Reshaping a minibinder against a bacterial nucleotidyltransferase domain protein

The target was a bacterial protein containing a nucleotidyltransferase domain, and the binder was a three-helix miniprotein of 78 residues. All structures and binding effects described here were computed, and none should be taken as an experimental result.

Target sequence: MGWPQLNHARMPVVLKEIPPLPPGWLKVSEHRERWECLRREAQEEARRLARILVDEYGALRVWLIGSTAGVWIFHEYSDVDIVVEGLDDRTFTRAWTRVPDLSRFRIDLRPRDELSDERWARLIPRPVLLAERP

Starting binder sequence: MNLTPEEILEEILKAMNRIKSMGLSGELEREIAEEIDMKLVIAMMKLEKAMSEGDEEEIELLSKGIQGFLRWVYDYVN

In silico complex, binder last:
Amino acid sequence: MGWPQLNHARMPVVLKEIPPLPPGWLKVSEHRERWECLRREAQEEARRLARILVDEYGALRVWLIGSTAGVWIFHEYSDVDIVVEGLDDRTFTRAWTRVPDLSRFRIDLRPRDELSDERWARLIPRPVLLAERP
Amino acid sequence: MNLTPEEILEEILKAMNRIKSMGLSGELEREIAEEIDMKLVIAMMKLEKAMSEGDEEEIELLSKGIQGFLRWVYDYVN
């Protein structure tokens, strides 16, 4: 999943006869605690990966965004969205191919300079700084 | 049933992206958008589980119910 999308989803073909949903089969309360636990595990993992990105790849700063940062509900299908500042293209590519393999979570690693400062401020609410080069 | 289970999973993902976008932008009240999103996740989990187990009767039941839920979501946000 890339940057947050602002404008488009496709919906299914209209069913001629829509049965009522069974009571309780979509009951979210049974999943909330598991999802919050999963989000905290993902945050710990992101902090570990951020230290690797700084220490081994030379990143200037590493940010956590999206659902793992608490912006949205985190669940089994969520990416862990990590933004890396300060790597040149070649180093970023090396990190992009290798760092996600260190984690059981699906890691979406992106360069900070992909977005202008204006788009970052507008599109990325509440980024969390995970690590910074001394 | 006019969609395959795989196509239904794709439609769930599209709906999740749309609902998240609307909740973050404020086009849809945040708590409502989150509730719909969580239900879409549960729908996807149930269908994927049935598919992995080869439970054709459950796949058929879920496919019908999920498409009905997706239609409800579409009508609700448009």

The target's site comprised a helix bearing Val28, His31, Arg32 and Trp35, flanked by loops presenting Trp25 and Leu26 as well as Trp72, Ile73 and Tyr77. The binder laid its second helix across this surface. Each mutant was compared with the parent, the best design up to that point, which stayed in place unless a mutant surpassed it.

Valine in place of Ile42, with asparagine in place of Asp75, rendered the binder neither more nor less potent in the prediction. On the second helix, Ile42 had packed against the target's Leu26, Val28, His31 and Trp35. The shorter valine reached only Leu26 and Val28, suggesting that the other contacts were dispensable. Binder position 75 had no lasting contact in either form.

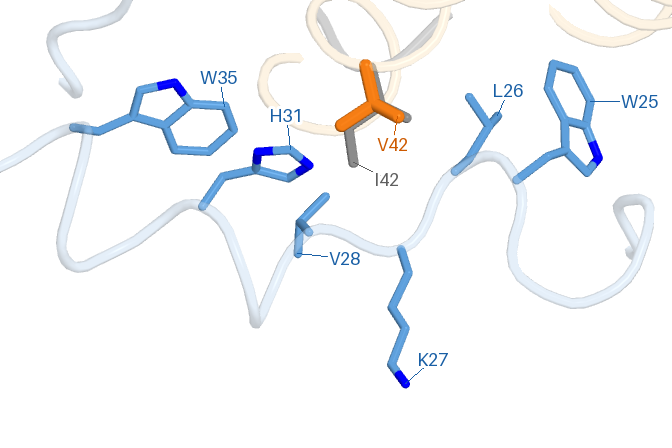
Valine in place of Ile42 near the target's Leu26, Val28, His31 and Trp35, with the old side chain gray, the new one orange and target residues blue. These views use one predicted model apiece and draw its polar contacts as dashes; only those that persist from model to model count as bonds in the text.

Once histidine stood in place of Met44 and asparagine in place of Asp75, predicted affinity was lower. Histidine kept methionine's packing on the target's Tyr77 and added a hydrogen bond to it. However, the binder's Glu48 stopped packing on that ring, and its Ile66 left the target's Trp25. A new hydrogen bond may not repay disturbed packing.

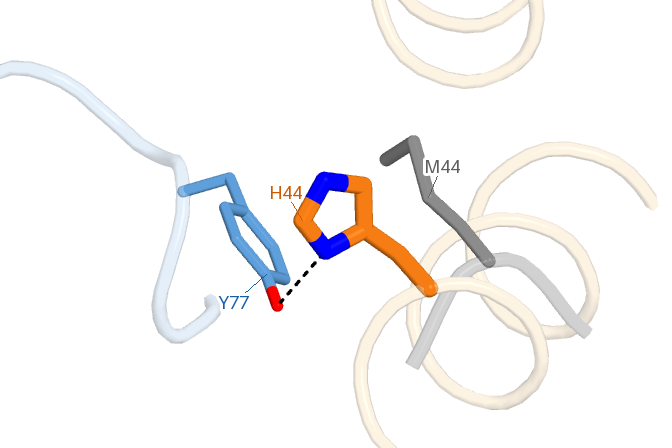
Histidine in place of Met44, beside the target's Tyr77.

Leucine in place of Arg30, with lysine in place of Val41, was likely a major setback for binding, and no reliable bound arrangement emerged. Arg30 had hydrogen-bonded to the backbone of the target's Val71, which leucine's side chain cannot do. Val41 had nestled among the target's Trp35, His75 and Tyr77, probably an awkward place for a long, charged lysine. Either replacement could have been responsible.

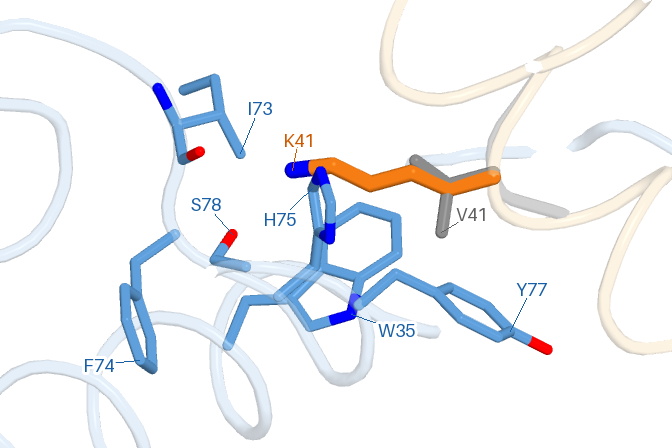
Lysine in place of Val41, overlaid on the parent's pose near the target's Trp35, His75 and Tyr77.

With valine in place of Ile19 and alanine in place of Gln67, modelled binding dropped. Binder residue 19 only grazed the target's Trp72 before and after, and residue 67 had no stable contact. The binder shifted and its Ile66 lost the target's Trp25, so the effect was perhaps indirect.

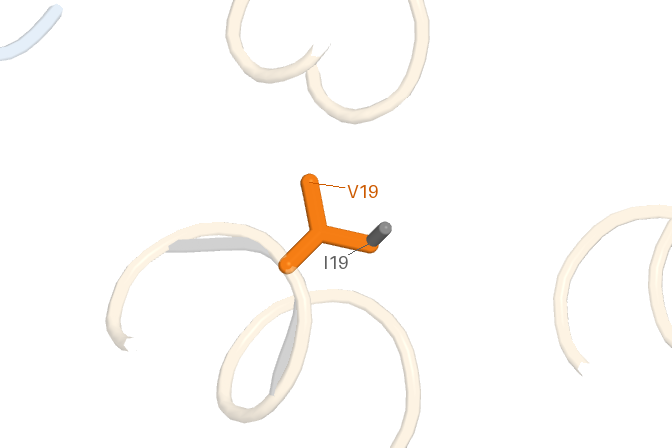
Valine in place of Ile19, with no target residue near enough to show.

Methionine in place of Ala15, with arginine in place of Lys64, rendered the binder less potent in the model. Neither position engaged the target in either design. The binder moved, bringing its own Trp72 against the target's Trp3, but the contacts did not account for the decline.

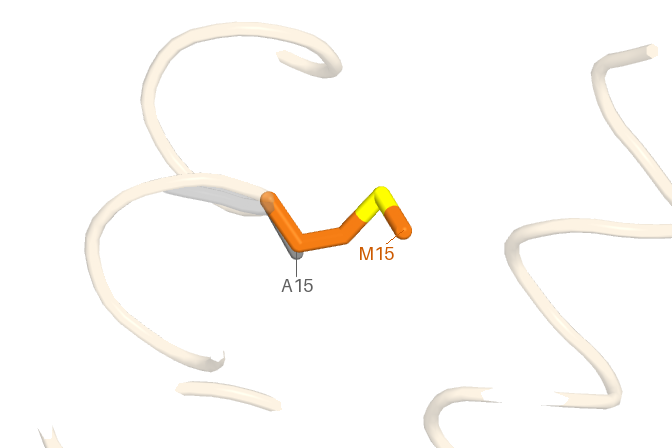
Methionine in place of Ala15, with no target residue in range.

Once methionine was in place of Leu24 and isoleucine in place of Val73, computed affinity was essentially unchanged. On the first helix, the flexible methionine preserved leucine's packing on the target's Trp72 and also reached Val71. Binder residue 73 stayed off the interface. The binder's Asn78 gained a backbone hydrogen bond with the target's Arg10 while its Ile66 lost Trp25, possibly an even trade.

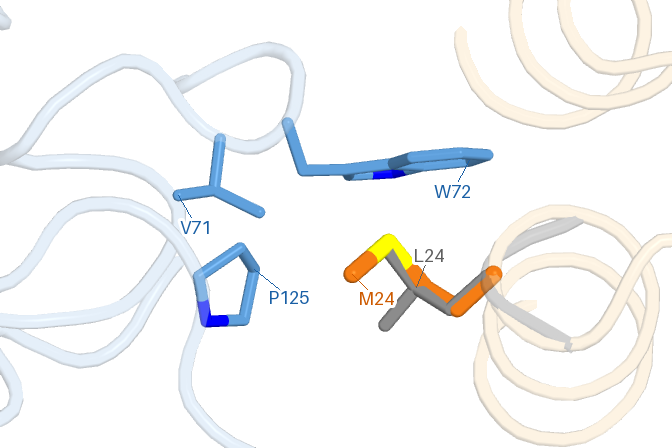
Methionine in place of Leu24, near the target's Val71 and Trp72.

Alanine in place of Asp37, with arginine in place of Glu58, was likely an improvement in binding, and this mutant became the parent. Alanine gave up aspartate's hydrogen bond to the target's Trp72 but still packed on it, while binder residue 58 made no lasting contact. The binder resettled, its Ile36 and Trp72 meeting the target's Leu15 and its Phe69 meeting Ile18. Burying a carboxylate costs it its surrounding water, so a small nonpolar residue may have suited this spot better, although the charge reversal at 58 could also have helped.

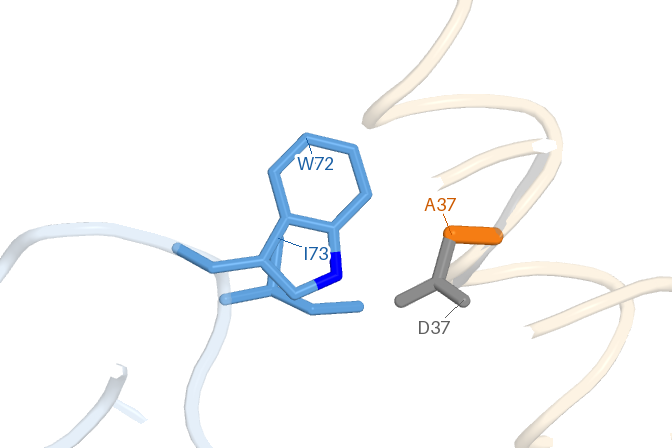
Alanine in place of Asp37, next to the target's Trp72 and Ile73.

When valine was tried in place of Arg30 and phenylalanine in place of Val77, predicted binding fell. Valine still packed on the target's Trp72 but could not supply arginine's hydrogen bond to the Val71 backbone. Binder position 77 lost its faint touch on the target's Trp3. The binder also moved, forfeiting its recent contacts with the target's Leu15 and Ile18.

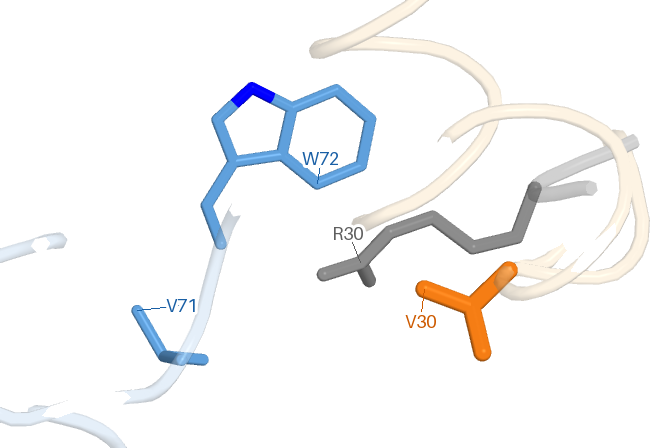
Valine in place of Arg30, by the target's Val71 and Trp72.

Isoleucine in place of Gly68, with valine in place of Tyr76, left the binder about as potent as before, by prediction. On the third helix, position 68 lost a marginal contact with the target's Pro19, and position 76 traded the target's Trp3 for Leu15. As the binder shifted, its Phe69 exchanged the target's Ile18 for Leu21. This edge seemed to accept alternative hydrophobic pairings.

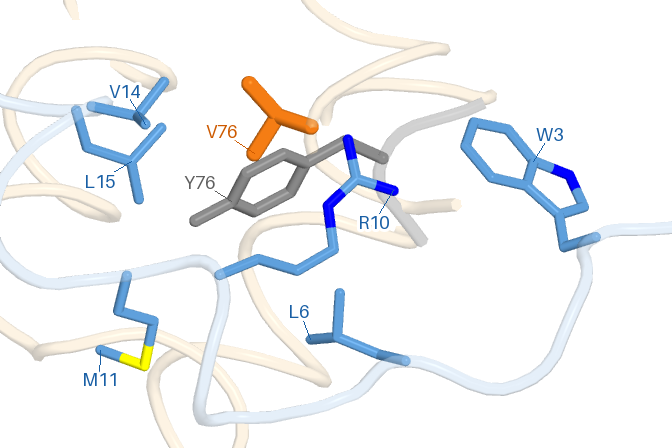
Valine in place of Tyr76, near the target's Trp3, Val14 and Leu15.

Once aspartate was in place of Glu48 and methionine in place of Phe69, expected affinity was much lower. Glu48 had packed on and hydrogen-bonded to the target's Tyr77, which aspartate, one carbon shorter, scarcely reached. Phe69 had rested on the target's Ile18 and Leu26, whereas methionine merely brushed Leu21. Both replacements conserved broad chemical character, yet apparently lacked the necessary reach or shape.

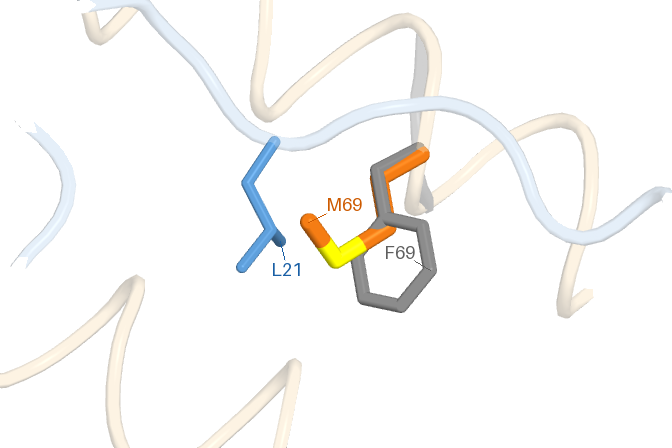
Methionine in place of Phe69, near the target's Leu21.

Methionine in place of Leu13, with valine in place of Ile42, was predicted to be an improvement, giving a new parent that also retained Ala37 and Arg58. Binder residue 13 had no stable target contact. Val42 kept the target's Leu26, Val28 and His31 but released Trp35, and contacts with the target's Leu15 and Glu76 lapsed elsewhere. These losses did not explain the gain. Since Val42 had earlier appeared in a neutral mutant, the benefit may have come from Met13 or depended on the changed background.

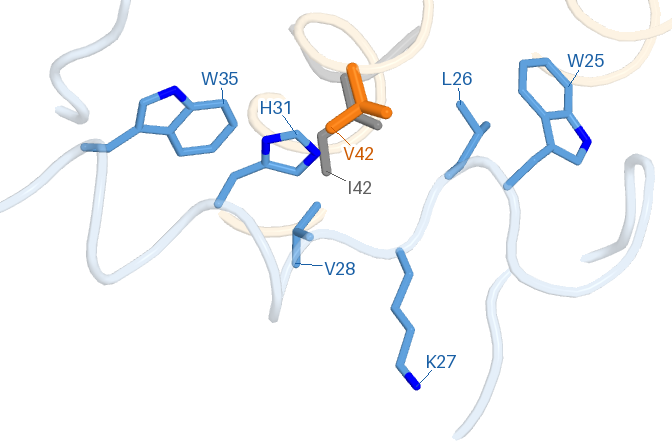
Valine in place of Ile42, among the target's Leu26, Val28, His31 and Trp35.

With leucine in place of Glu31 and tyrosine in place of Phe69, binding weakened, according to the model. Binder residue 31 remained uninvolved. Tyrosine held on to the target's Leu26 but swapped Ile18 for Leu15, and the binder's Lys39 lost its hydrogen bond to the Leu26 backbone. The added hydroxyl may have fitted poorly among these nonpolar side chains.

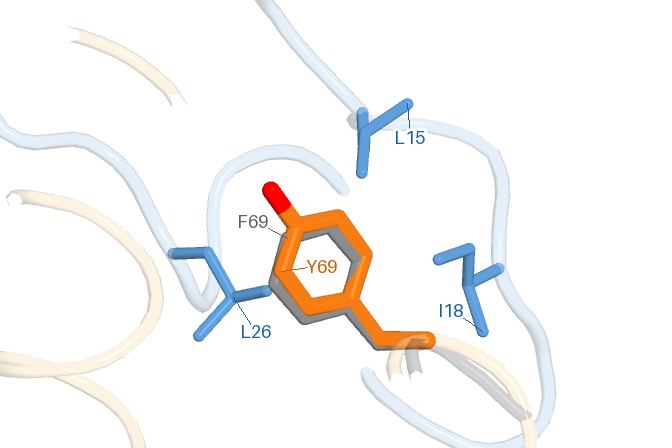
Tyrosine in place of Phe69, with the target's Leu15, Ile18 and Leu26.

Threonine in place of Leu24, with tryptophan in place of Tyr76, made the binder less potent in the calculation. Threonine still touched the target's Trp72, though a small polar side chain probably covered the ring less well. Tryptophan reached the target's Met11, Pro12 and Val14, where this parent's tyrosine had no lasting partner. A wider interface did not ensure a better design.

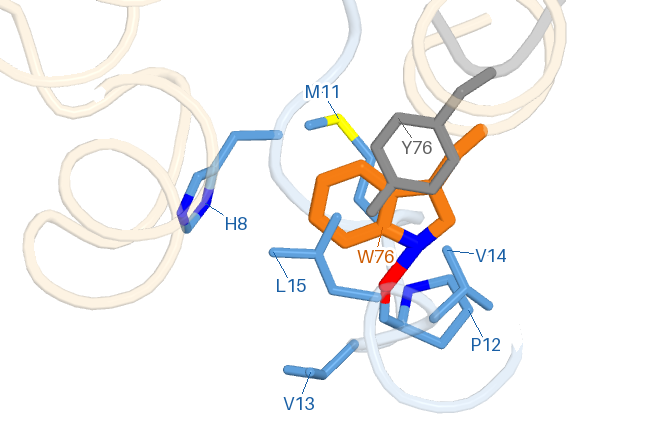
Tryptophan in place of Tyr76, against the target's Met11, Pro12 and Val14.

Once tyrosine was in place of Lys20 and histidine in place of Tyr74, modelled affinity was lower. Like lysine, tyrosine packed on the target's Trp72, but the binder's Leu24 lost that ring as its Ile19 gained it. The rigid aromatic may have disrupted the arrangement there. Binder residue 74 had no persistent contact either way.

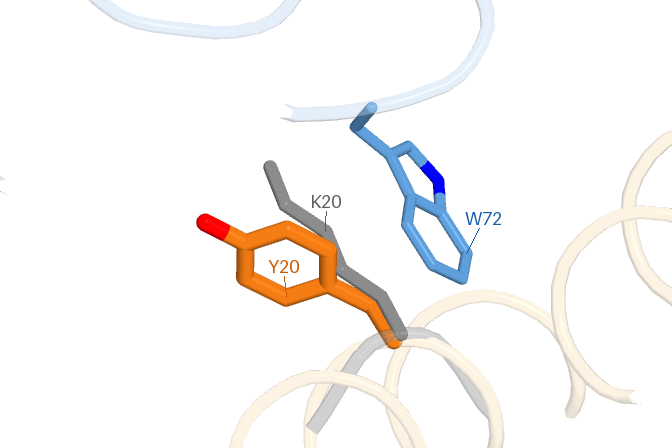
Tyrosine in place of Lys20, beside the target's Trp72.

Isoleucine in place of Val42, with histidine in place of Met44, was likely a severe setback for binding. Isoleucine regained the target's Trp35, and histidine hydrogen-bonded to Tyr77. The binder shifted and, as in the earlier His44 mutant, lost the packing of Glu48 on the target's Tyr77 and of Ile66 on Trp25. That repetition cast suspicion on histidine, though it was never tested alone.

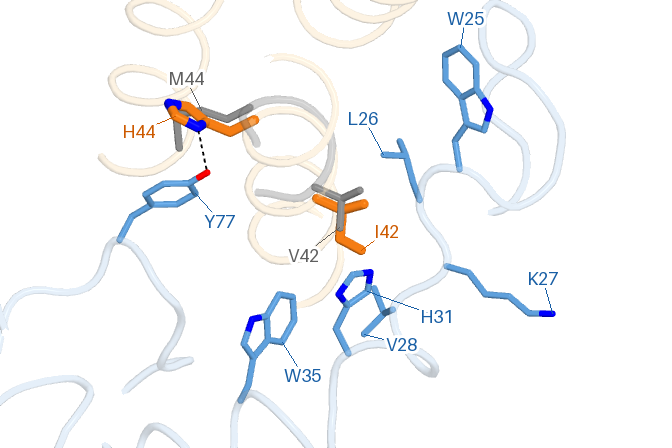
Isoleucine in place of Val42 and histidine in place of Met44, with the target's Leu26, Val28, His31, Trp35 and Tyr77.

When arginine was tried in place of Glu27 and leucine in place of Lys39, computed binding dropped sharply. Position 27, in a binder loop, had no stable partner. Leucine packed on the target's Leu26 and Val28 but could not reproduce lysine's hydrogen bond to the Leu26 backbone, and the binder's Phe69 lost Leu26 too. Lysine may have anchored this target loop in a way that hydrophobic contact could not.

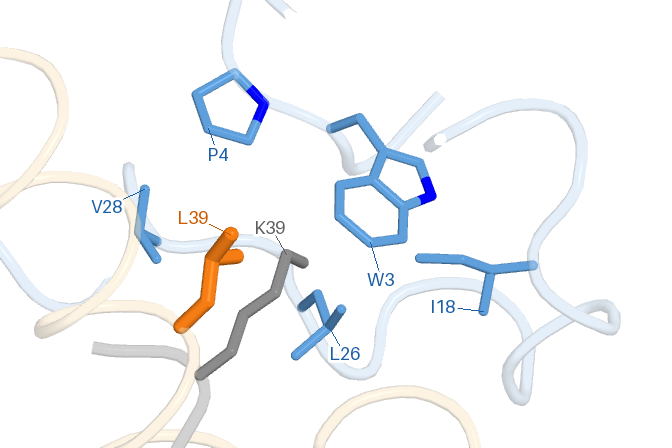
Leucine in place of Lys39, near the target's Leu26 and Val28.

Glutamine in place of Leu28, with glycine in place of Arg30, rendered the binder far less potent in the prediction, with no dependable placement on the target. Glycine removed the side chain that had bonded to the target's Val71 and packed on Trp72, and it also tends to destabilize helices. Leu28, a loop residue without steady target contact, may have supported the binder's fold.

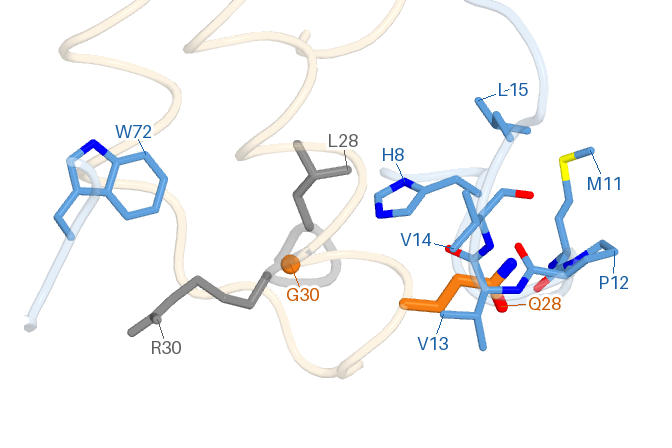
Glycine in place of Arg30 and glutamine in place of Leu28, overlaid on the parent's pose with the target's Met11, Val14, Leu15 and Trp72.

Once tyrosine was in place of Ile19 and threonine in place of Val73, predicted affinity was lower. Despite its size, tyrosine only skimmed the target's Trp72, as isoleucine had, and binder residue 73 stayed clear of the target. The binder's Ala37 lost its packing on that tryptophan, perhaps through altered packing between the helices.

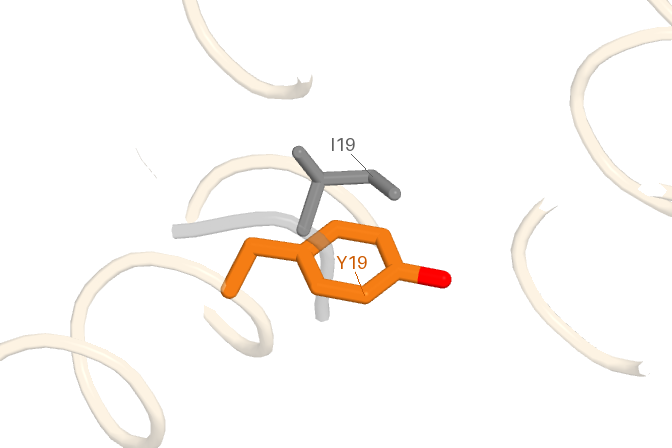
Tyrosine in place of Ile19, with no target residue close enough to draw.

Threonine in place of the binder's Trp72, with methionine in place of Val73, was likely a setback for binding. Neither position held a lasting target contact before or after, yet the binder moved. The contacts offered no explanation, though losing a large aromatic could have altered the binder's own packing.

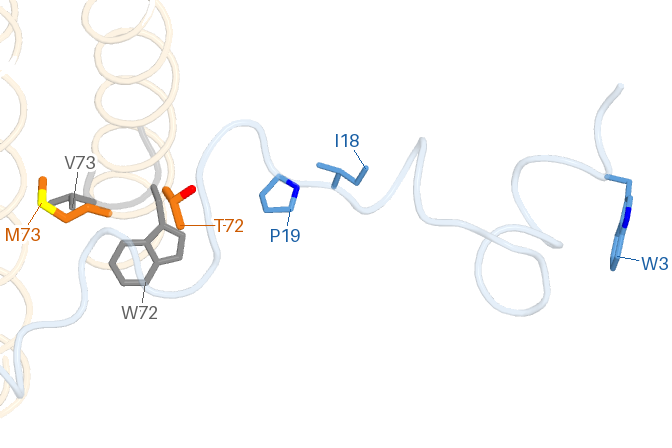
Threonine in place of the binder's Trp72 and methionine in place of Val73, near the target's Trp3, Ile18 and Pro19.

The best design overall carried Met13, Ala37, Val42 and Arg58. It was predicted to bind far better than the starting design, with a confidently modelled interface.

Final binder sequence: MNLTPEEILEEIMKAMNRIKSMGLSGELEREIAEEIAMKLVVAMMKLEKAMSEGDEERIELLSKGIQGFLRWVYDYVN

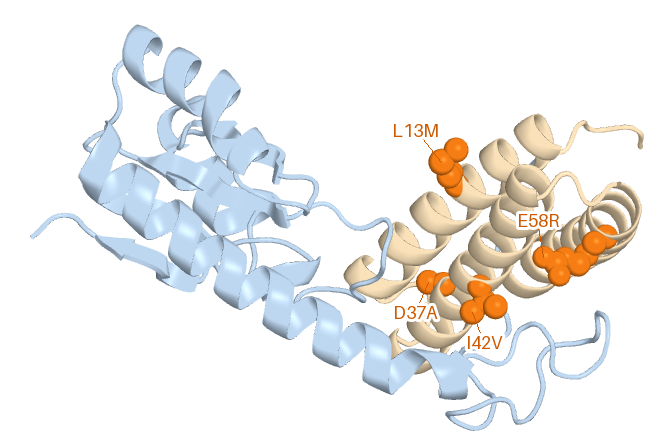
The final complex, with the target pale blue, the binder pale orange and side chains that differ from the start as orange spheres.

The predictions favored a binder that covered the target's exposed aromatics with closely fitting side chains. Around the target's Trp72, these were Lys20, leucine or methionine at 24, Arg30, Ala33, Glu34 and a small nonpolar Ala37. In the center, the binder's Met38, Val41 and Val42 supplied hydrophobic packing on the target's helix, beside a salt bridge from Glu35 to the target's Arg32. The target's Tyr77 was met by Met44, Met45 and the long reach of Glu48, its Trp25 by Lys46, Leu62 and Ile66, and its Ile18 and Leu26 by the nonpolar ring of Phe69.

The predictions also favored long hydrogen-bond donors at binder positions 30 and 39, reaching the target backbone at Val71 and Leu26. Every mutant lacking Arg30 fared worse, even though this arginine could lie near the target's like-charged Arg126. Other choices to avoid were a charge at 41, histidine at 44, a shorter acid at 48, and methionine or tyrosine at 69. Because replacements came in pairs, these preferences remained inferences. Positions away from the interface also called for care, since changing them could lower predicted binding without altering any direct contact of their own.